The target was a putative snRNP Sm-like protein from Archaea.

Target sequence: MQKPLNVLNQAINNQVIVTLKGNREYRGVLDGYDPHMNLVLKNAEELINSEVVRKLTVAIVRGDNVIYISP

Starting binder sequence: SIKEEKFALIKRLVMRFLKKKGLDSKISESDVDNIIEDYLSYVKESQLDEVTLILILMLVMDQSLKKMGISDKEADELLDEFAEFLQDYFNQ

A model of the two together, with the target as the first chain:
């Protein structure tokens, strides 16, 4: 049985901060997600060790790498 | 039709990645076709925006790798690479 995360449903079309393993972070507008918690972010910044390393019109984040998502 | 165009795009991107990784011989094109059709059958044409297309691509690749009998660990690594591959495509 799959359970969608209430946080993801509430965060759709809003800016989010996605914290990943390895001191990686994405900041962007949550545009969609799936039951595997793959996330699509728009106008995103990828940060490594708190430094912006990429700016992406579209970022694709695999749920297996996600630790925490903050609205 | 939009569904036919998106089917062709999904197949092209999936097969391009599989060929890049040397995995295209481990799954038939008809198996890939069936996986794509299964996911597209649940989606209305009005819902086939870029986000939905990206998520379908990730699901199709995941299912394709499972059909090959690849270990969960190897599949996870390939899906990370596929996400980067798609990111490169959709940002250009």
């Amino acid at each position: 049985m799959q359970k969608p995360l209430n946080v993801l449903n509430q965060a759709i079309n809003n800016q989010v901060i996605v914290t990943l393993k390895g001191n990686r972070e994405y900041r962007g507008v949550l545009d969609g997600y799936d039951p595997h918690m793959n996330l699509v972010l728009k106008n995103a910044e990828e940060l490594i060790n708190s430094e912006v390393v990429r700016k992406l019109t579209v970022a694709i984040v695999r749920g297996d790498n996600v630790i925490y998502i903050s609205p | 039709s939009i569904k036919e165009e998106k089917f062709a795009l999904i197949k092209r991107l999936v097969m391009r990645f599989l060929k890049k990784k040397g995995l295209d011989s481990k799954i038939s094109e008809s198996d890939v076709d069936n996986i794509i059709e299964d996911y597209l059958s649940y989606v209305k044409e009005s819902q086939l925006d870029e986000v939905t297309l990206i998520l379908i691509l990730m699901l199709v690749m995941d299912q394709s790798l499972k059909k090959m009998g690849i270990s969960d660990k190897e599949a996870d690594e390939l899906l990370d690479e596929f996400a980067e591959f798609l990111q490169d495509y959709f940002n250009q």

All structures and effects on binding described here were computed, and none has been tested experimentally.

## Round 1: p.Asp80Pro

Predicted binding to the target under p.Asp80Pro was impaired. Asp80, on the binder's fourth helix, had lain against target Arg62, formed a salt bridge with it and hydrogen-bonded to target Asn65. Proline kept only the packing. Among other shifts, binder Asp76 lost its own salt bridge to Arg62, while binder Asp62 picked one up.

Proline has neither a charge nor a backbone NH for the helix to use, so lost polar contacts and helix strain could both have contributed. The starting design remained the incumbent, meaning the best design so far.

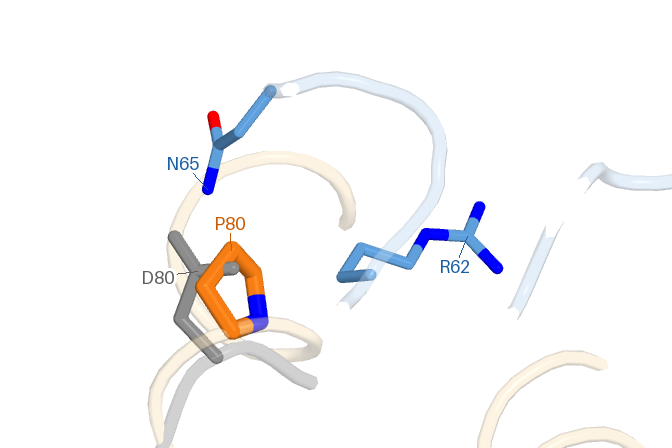
Close-up of p.Asp80Pro near target Arg62 and Asn65, with the old side chain in gray, the new one in orange and target residues in blue. Each close-up shows one of several predicted models, with close polar atoms joined by dashes; the discussion ignores those that don't recur across predictions.

## Round 2: p.Asn91Asp

After p.Asn91Asp, the binder showed a large loss in predicted affinity relative to the incumbent. Asn91, near the end of helix 4, had touched target Leu56 and Val58 and hydrogen-bonded to the backbone of target Thr57 and Val58. The variant could not be placed reliably on the target.

Aspartate is almost the same shape as asparagine, but it carries a negative charge and lacks the amide NH2 that can donate hydrogen bonds. It was probably a poor partner for this stretch of backbone. Asn91 stayed.

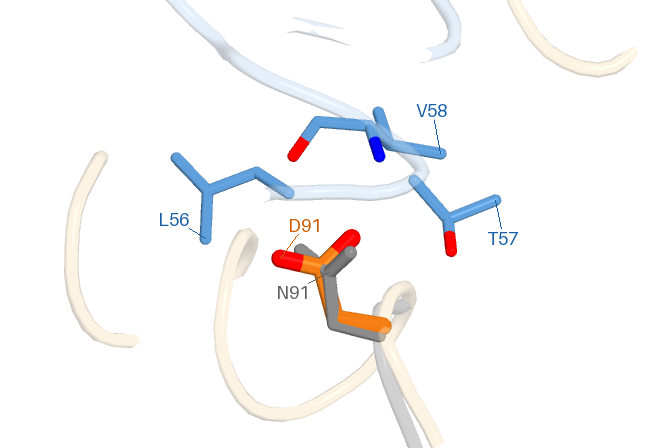
Close-up of p.Asn91Asp, laid onto the earlier design's pose, with target Leu56, Thr57 and Val58.

## Round 3: p.Leu79Val

Applied to the incumbent, p.Leu79Val was predicted to disfavor binding. Leucine and valine at this helix 4 position both rested against target Arg62, so the contacts did not explain the drop. Valine is shorter and less comfortable in a helix, and it may have covered the arginine's aliphatic stem less well. The mutation was dropped.

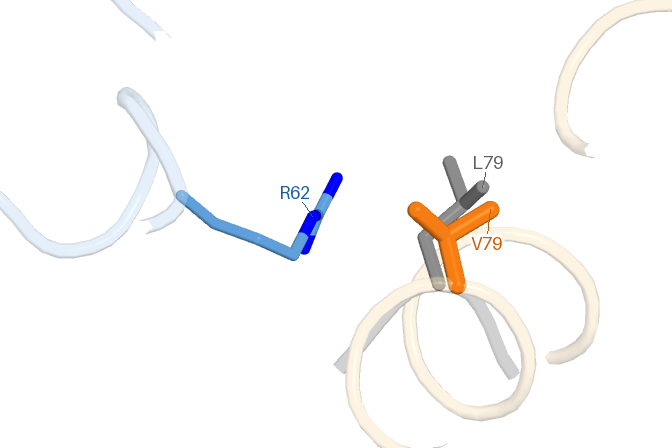
Close-up of p.Leu79Val beside target Arg62.

## Round 4: p.Met58Leu

Modeled binding improved under p.Met58Leu. Binder Met58, on helix 3, had reached target Ile60 and Arg62, whereas leucine settled against target Asn38. Elsewhere, binder Val51 gained contact with target Gly32, and binder Leu59 drew away from target His36.

Leucine is still hydrophobic but is shorter and less flexible than methionine, which may have let the helix seat better. This variant became the incumbent.

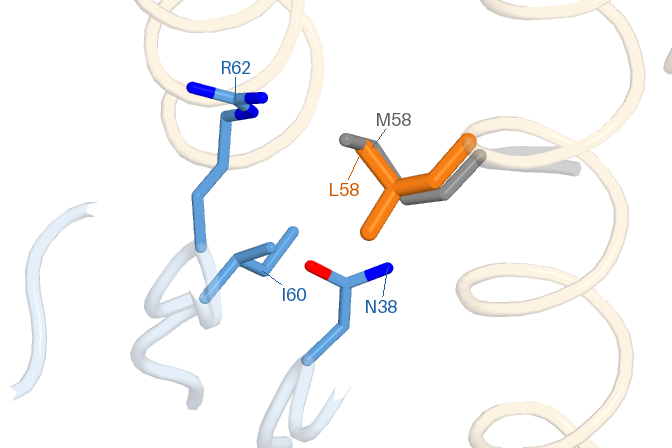
Close-up of p.Met58Leu with target Asn38, Ile60 and Arg62.

## Round 5: p.Leu58Tyr

With p.Leu58Tyr, computed affinity fell far below the incumbent's. Leucine had fitted against target Asn38, but the tyrosine variant yielded no trustworthy bound arrangement from which to read new contacts. A rigid ring tipped with a hydroxyl may have been too much for a site that suited a compact aliphatic group. Leu58 was kept.

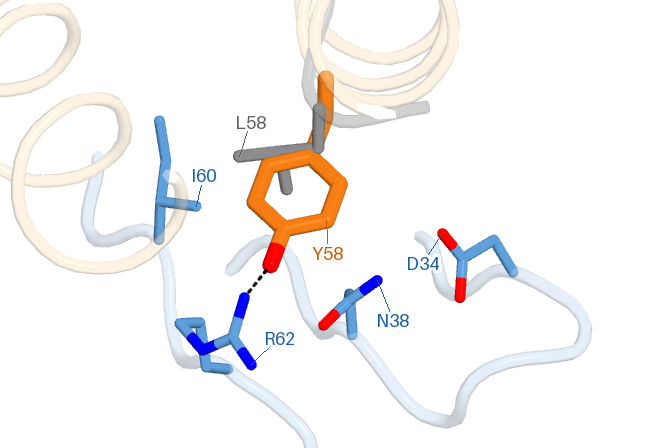
Close-up of p.Leu58Tyr with target Asp34, Asn38, Ile60 and Arg62.

## Round 6: p.Asp80Leu

Introducing p.Asp80Leu strongly disfavored binding in the prediction. The position of this variant on the target was uncertain. Leucine could supply neither aspartate's salt bridge to target Arg62 nor its hydrogen bond to target Asn65.

Because leucine forms helices readily, the result suggested that those polar contacts mattered in their own right. The contacts did not reveal why it fared even worse than proline had. Asp80 remained.

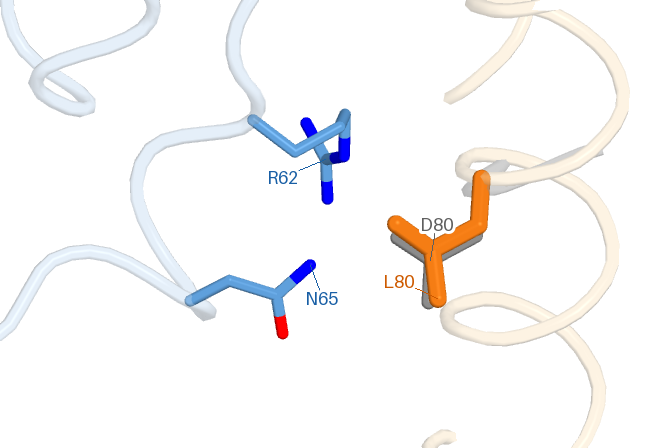
Close-up of p.Asp80Leu near target Arg62 and Asn65.

## Round 7: p.Ile54Val

Predicted binding was severely impaired under p.Ile54Val. On helix 3, Ile54 had nestled against target Val40 and Ile60, and valine touched the same residues, leaving the size of the loss unexplained by contacts alone.

Valine is one carbon smaller, so a plausible reading is that this hydrophobic patch needed the full reach of isoleucine to be snugly filled. The incumbent was unchanged.

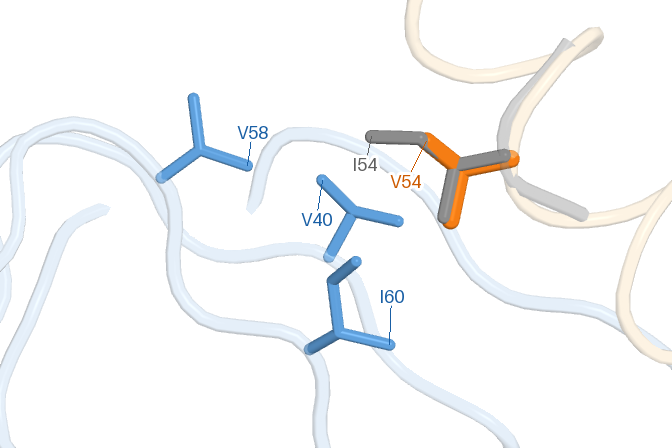
Close-up of p.Ile54Val with target Val40, Val58 and Ile60.

## Round 8: p.Leu55Arg

After p.Leu55Arg, the binder was expected to have much lower affinity than the incumbent. Leu55, also on helix 3, had covered target Tyr33, Asp34, Asn38 and Val40. With arginine, no dependable model of the complex emerged.

A positive charge might look attractive next to Asp34, but leucine had been lying closely over the target's strands. Forcing a long, charged side chain into that space probably cost more than an ion pair could repay. Leu55 stayed.

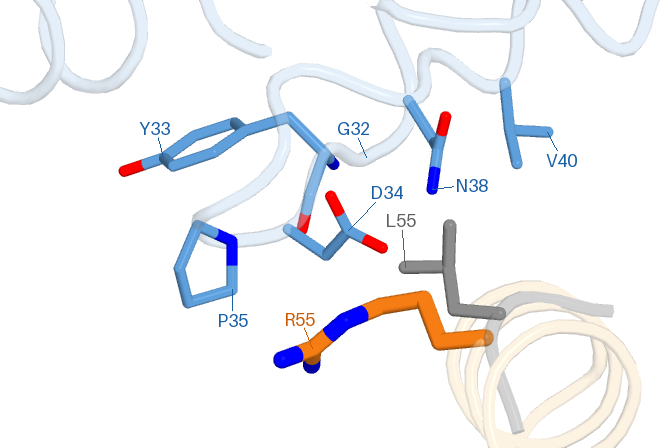
Close-up of p.Leu55Arg with target Gly32, Tyr33, Asp34, Pro35, Asn38 and Val40.

## Round 9: p.Val51Ala

On the incumbent, p.Val51Ala was computed to favor binding. Val51, one turn before Leu55 on helix 3, had contacted target Asp31, Gly32 and Val40. Alanine kept Asp31 and Val40, and the contact with Gly32 passed to binder Leu55.

The smaller side chain may have let the helix lie more comfortably on the strands, and alanine is also a better helix former than valine. The mutation was carried forward alongside Leu58.

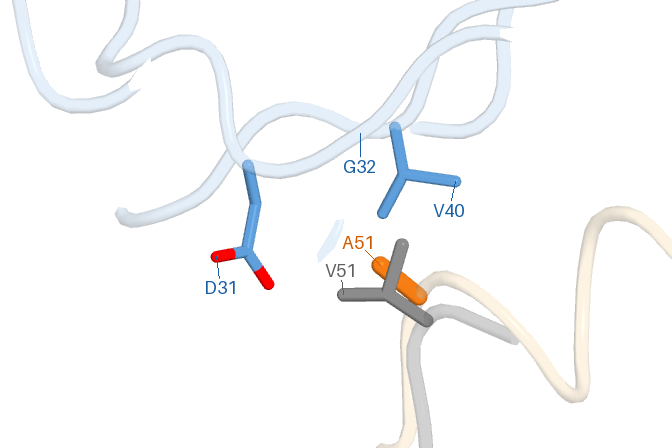
Close-up of p.Val51Ala with target Asp31, Gly32 and Val40.

## Round 10: p.Leu55Glu and p.Asp76Trp

Under p.Leu55Glu and p.Asp76Trp together, modeled binding was greatly weakened. Glu55 retained contact with target Tyr33 and Asp34 but lost Gly32, Asn38 and Val40, and it put a negative charge close to that of Asp34.

On helix 4, Asp76 had made a salt bridge and a backbone hydrogen bond with target Arg62, while sitting near the like-charged target Asp64. Tryptophan gave these up to lean against Asp64 and hydrogen-bond with it. Lost packing and repulsion at position 55 were a plausible cause, but the effects of the two mutations could not be separated. Neither was kept.

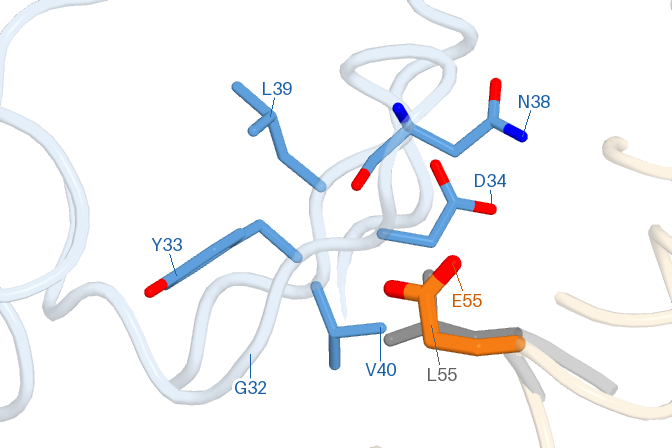
Close-up of p.Leu55Glu with target Gly32, Tyr33, Asp34, Asn38, Leu39 and Val40.

## Round 11: p.Leu58Lys

Following p.Leu58Lys, predicted affinity dropped steeply relative to the incumbent. Leucine's contact with target Asn38 gave way to a complex too uncertain to interpret. Lysine would have brought a positive charge toward the hydrophobic Ile60 and the positive Arg62 of the target. Taken with the methionine and tyrosine results, this pointed to a preference for a compact, uncharged side chain. Leu58 was retained.

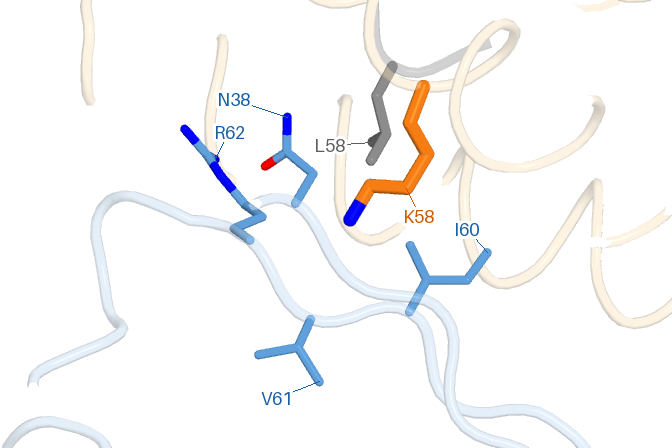
Close-up of p.Leu58Lys with target Asn38, Ile60, Val61 and Arg62.

## Round 12: p.Leu59Asn and p.Asp76Lys

Applied together, p.Leu59Asn and p.Asp76Lys favored predicted binding. Leu59, on helix 3, had only grazed target Asp34 and His36. Asparagine hydrogen-bonded to both, a sensible match for that polar edge of the site. Binder Leu58 also gained contact with target Ile60.

Position 76 made more of a trade. Lysine surrendered aspartate's salt bridge and backbone hydrogen bond with target Arg62, and sat near the positive charges of target Lys21 and Arg62. In return, it removed the repulsion with target Asp64 and hydrogen-bonded to target Asn65. Neither mutation was tried alone, so the gain belonged to the pair, and both entered the incumbent.

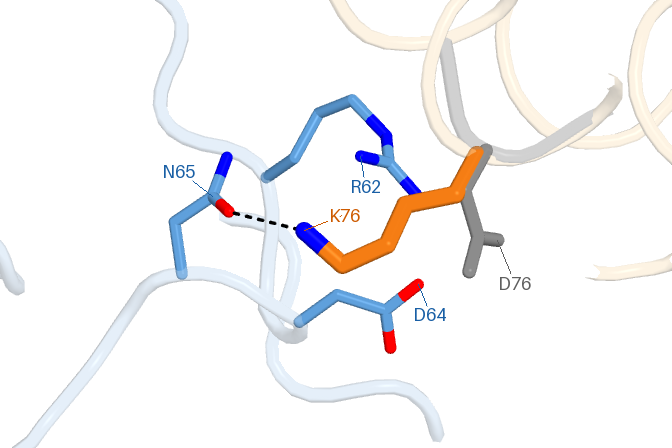
Close-up of p.Asp76Lys with target Arg62, Asp64 and Asn65.

## Round 13: p.Ala51Leu and p.Gln87Tyr

Computed binding was badly impaired under p.Ala51Leu with p.Gln87Tyr. Ala51 had sat against target Asp31 and Val40. Gln87, on helix 4, had lain along target Leu56 and Ala59 and hydrogen-bonded to the backbone of target Ile60. The double mutant had no reliable placement.

Leucine added bulk where trimming had helped, and tyrosine replaced a flexible amide with a ring unlikely to reproduce its hydrogen bond. Either or both could have been responsible, and both were discarded.

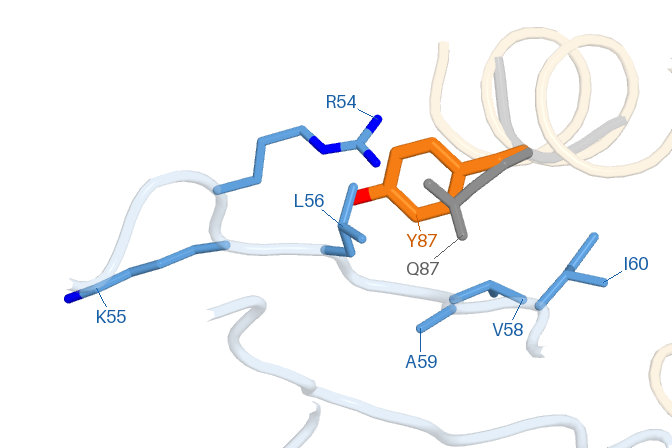
Close-up of p.Gln87Tyr, laid onto the earlier design's pose, with target Arg54, Lys55, Leu56, Val58, Ala59 and Ile60.

## Round 14: p.Leu58Met and p.Asp80Glu

After p.Leu58Met and p.Asp80Glu, the binder showed a large predicted loss in affinity. Methionine again reached target Ile60 and Arg62, abandoning leucine's contact with Asn38. Glu80 still touched target Arg62 and hydrogen-bonded to Asn65, but the salt bridge was gone despite the conserved charge.

Binder Lys76 lost its hydrogen bond to Asn65 and moved away from the charge of Arg62. Binder Ala83 shifted from Arg62 to Ile60, which binder Leu86 now contacted too. The longer side chains may have disturbed the arrangement around Arg62, although their shares of the loss were unknown. The incumbent stood.

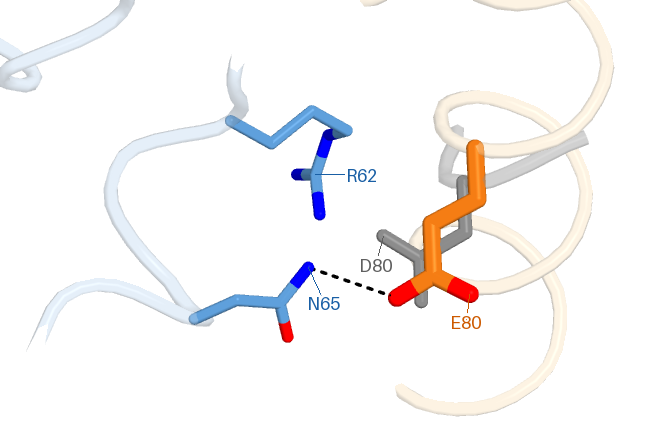
Close-up of p.Asp80Glu near target Arg62 and Asn65.

## Round 15: p.Leu55Ala

In the incumbent background, p.Leu55Ala was expected to disfavor binding. Leucine had spanned target Gly32, Tyr33, Asp34, Asn38 and Val40, whereas alanine reached only Asp34. Binder Leu58 also lost contact with target Ile60, and binder Glu50 came near the like-charged target Asp31.

The penalty was milder than with arginine, suggesting that leaving this space underfilled was less harmful than putting a bulky, charged group in it. Leu55 was kept.

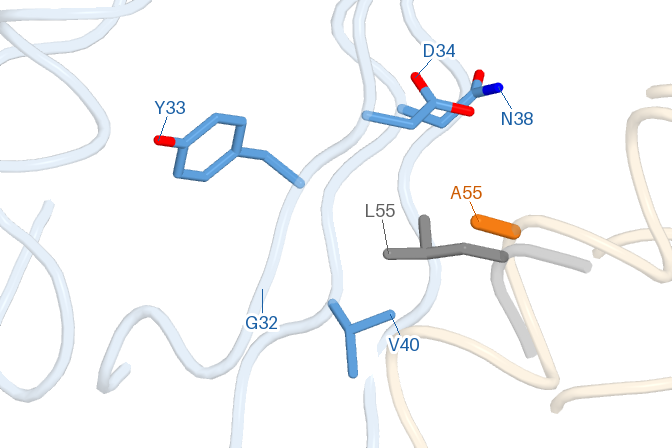
Close-up of p.Leu55Ala with target Gly32, Tyr33, Asp34, Asn38 and Val40.

## Round 16: p.Leu86Met

Predicted binding was essentially preserved under p.Leu86Met. Leu86, on helix 4, had scarcely reached target Ile60, and the longer methionine made fuller contact with it. That brought no clear benefit, perhaps because binder Ile54 and Leu58 already covered Ile60. The incumbent kept Leu86.

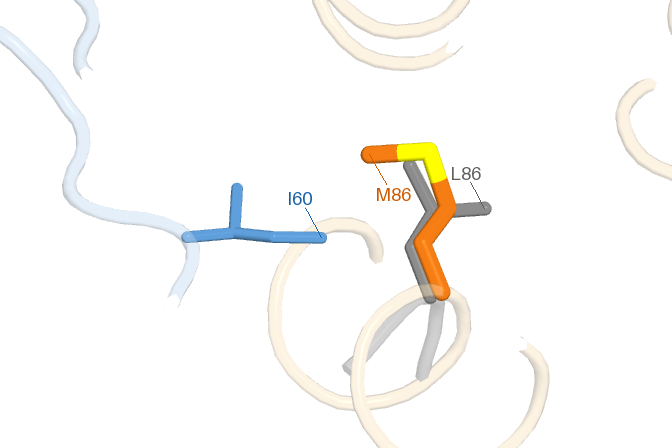
Close-up of p.Leu86Met beside target Ile60.

## The resulting design

The best design overall came from round 12 and carried p.Val51Ala, p.Met58Leu, p.Leu59Asn and p.Asp76Lys. It was predicted to bind far better than the starting design, with a confidently modeled interface.

Final binder sequence: SIKEEKFALIKRLVMRFLKKKGLDSKISESDVDNIIEDYLSYVKESQLDEATLILILLNVMDQSLKKMGISDKEAKELLDEFAEFLQDYFNQ

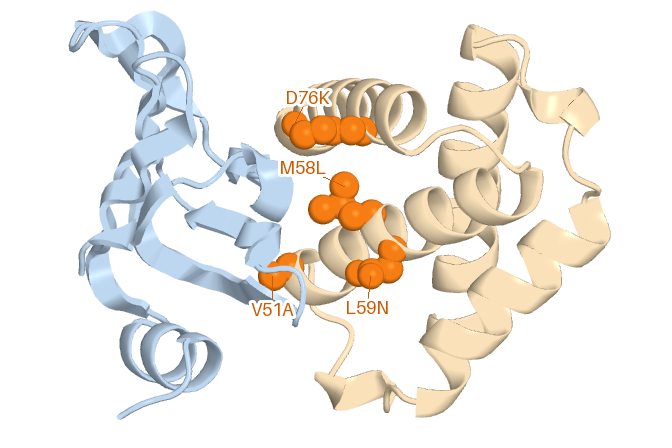
The whole final complex, with the target in pale blue, the binder in pale orange and side chains that differ from the start as orange spheres.

## What this target wanted

On binder helix 3, the predictions favored closely sized aliphatic side chains: a small Ala51 against target Asp31 and Val40, Ile54 against Val40 and Ile60, Leu55 across the surface from Gly32 to Val40, and Leu58 against Asn38 and Ile60. Asn59 added hydrogen bonds to target Asp34 and His36, though its benefit was seen only together with Lys76.

On helix 4, they favored Leu79 against target Arg62 and a short acid, Asp80, engaging both Arg62 and Asn65. The amides of Gln87 and Asn91 bonded to the target backbone at Thr57, Val58 and Ile60, with the evidence clearest for Asn91. Binder Ala83 against Arg62 and the salt bridge from binder Glu84 to target Arg54 were present but never varied, and position 86 accepted leucine or methionine.

The predictions argued against shortening Ile54, Leu55 or Leu79, putting charge at binder position 55 or 58, placing tyrosine at 58, removing the acid at 80 or introducing one at 91. Even a conservative swap could be costly in the models, so the exact size and hydrogen-bonding ability of a side chain deserved as much attention as its chemical class.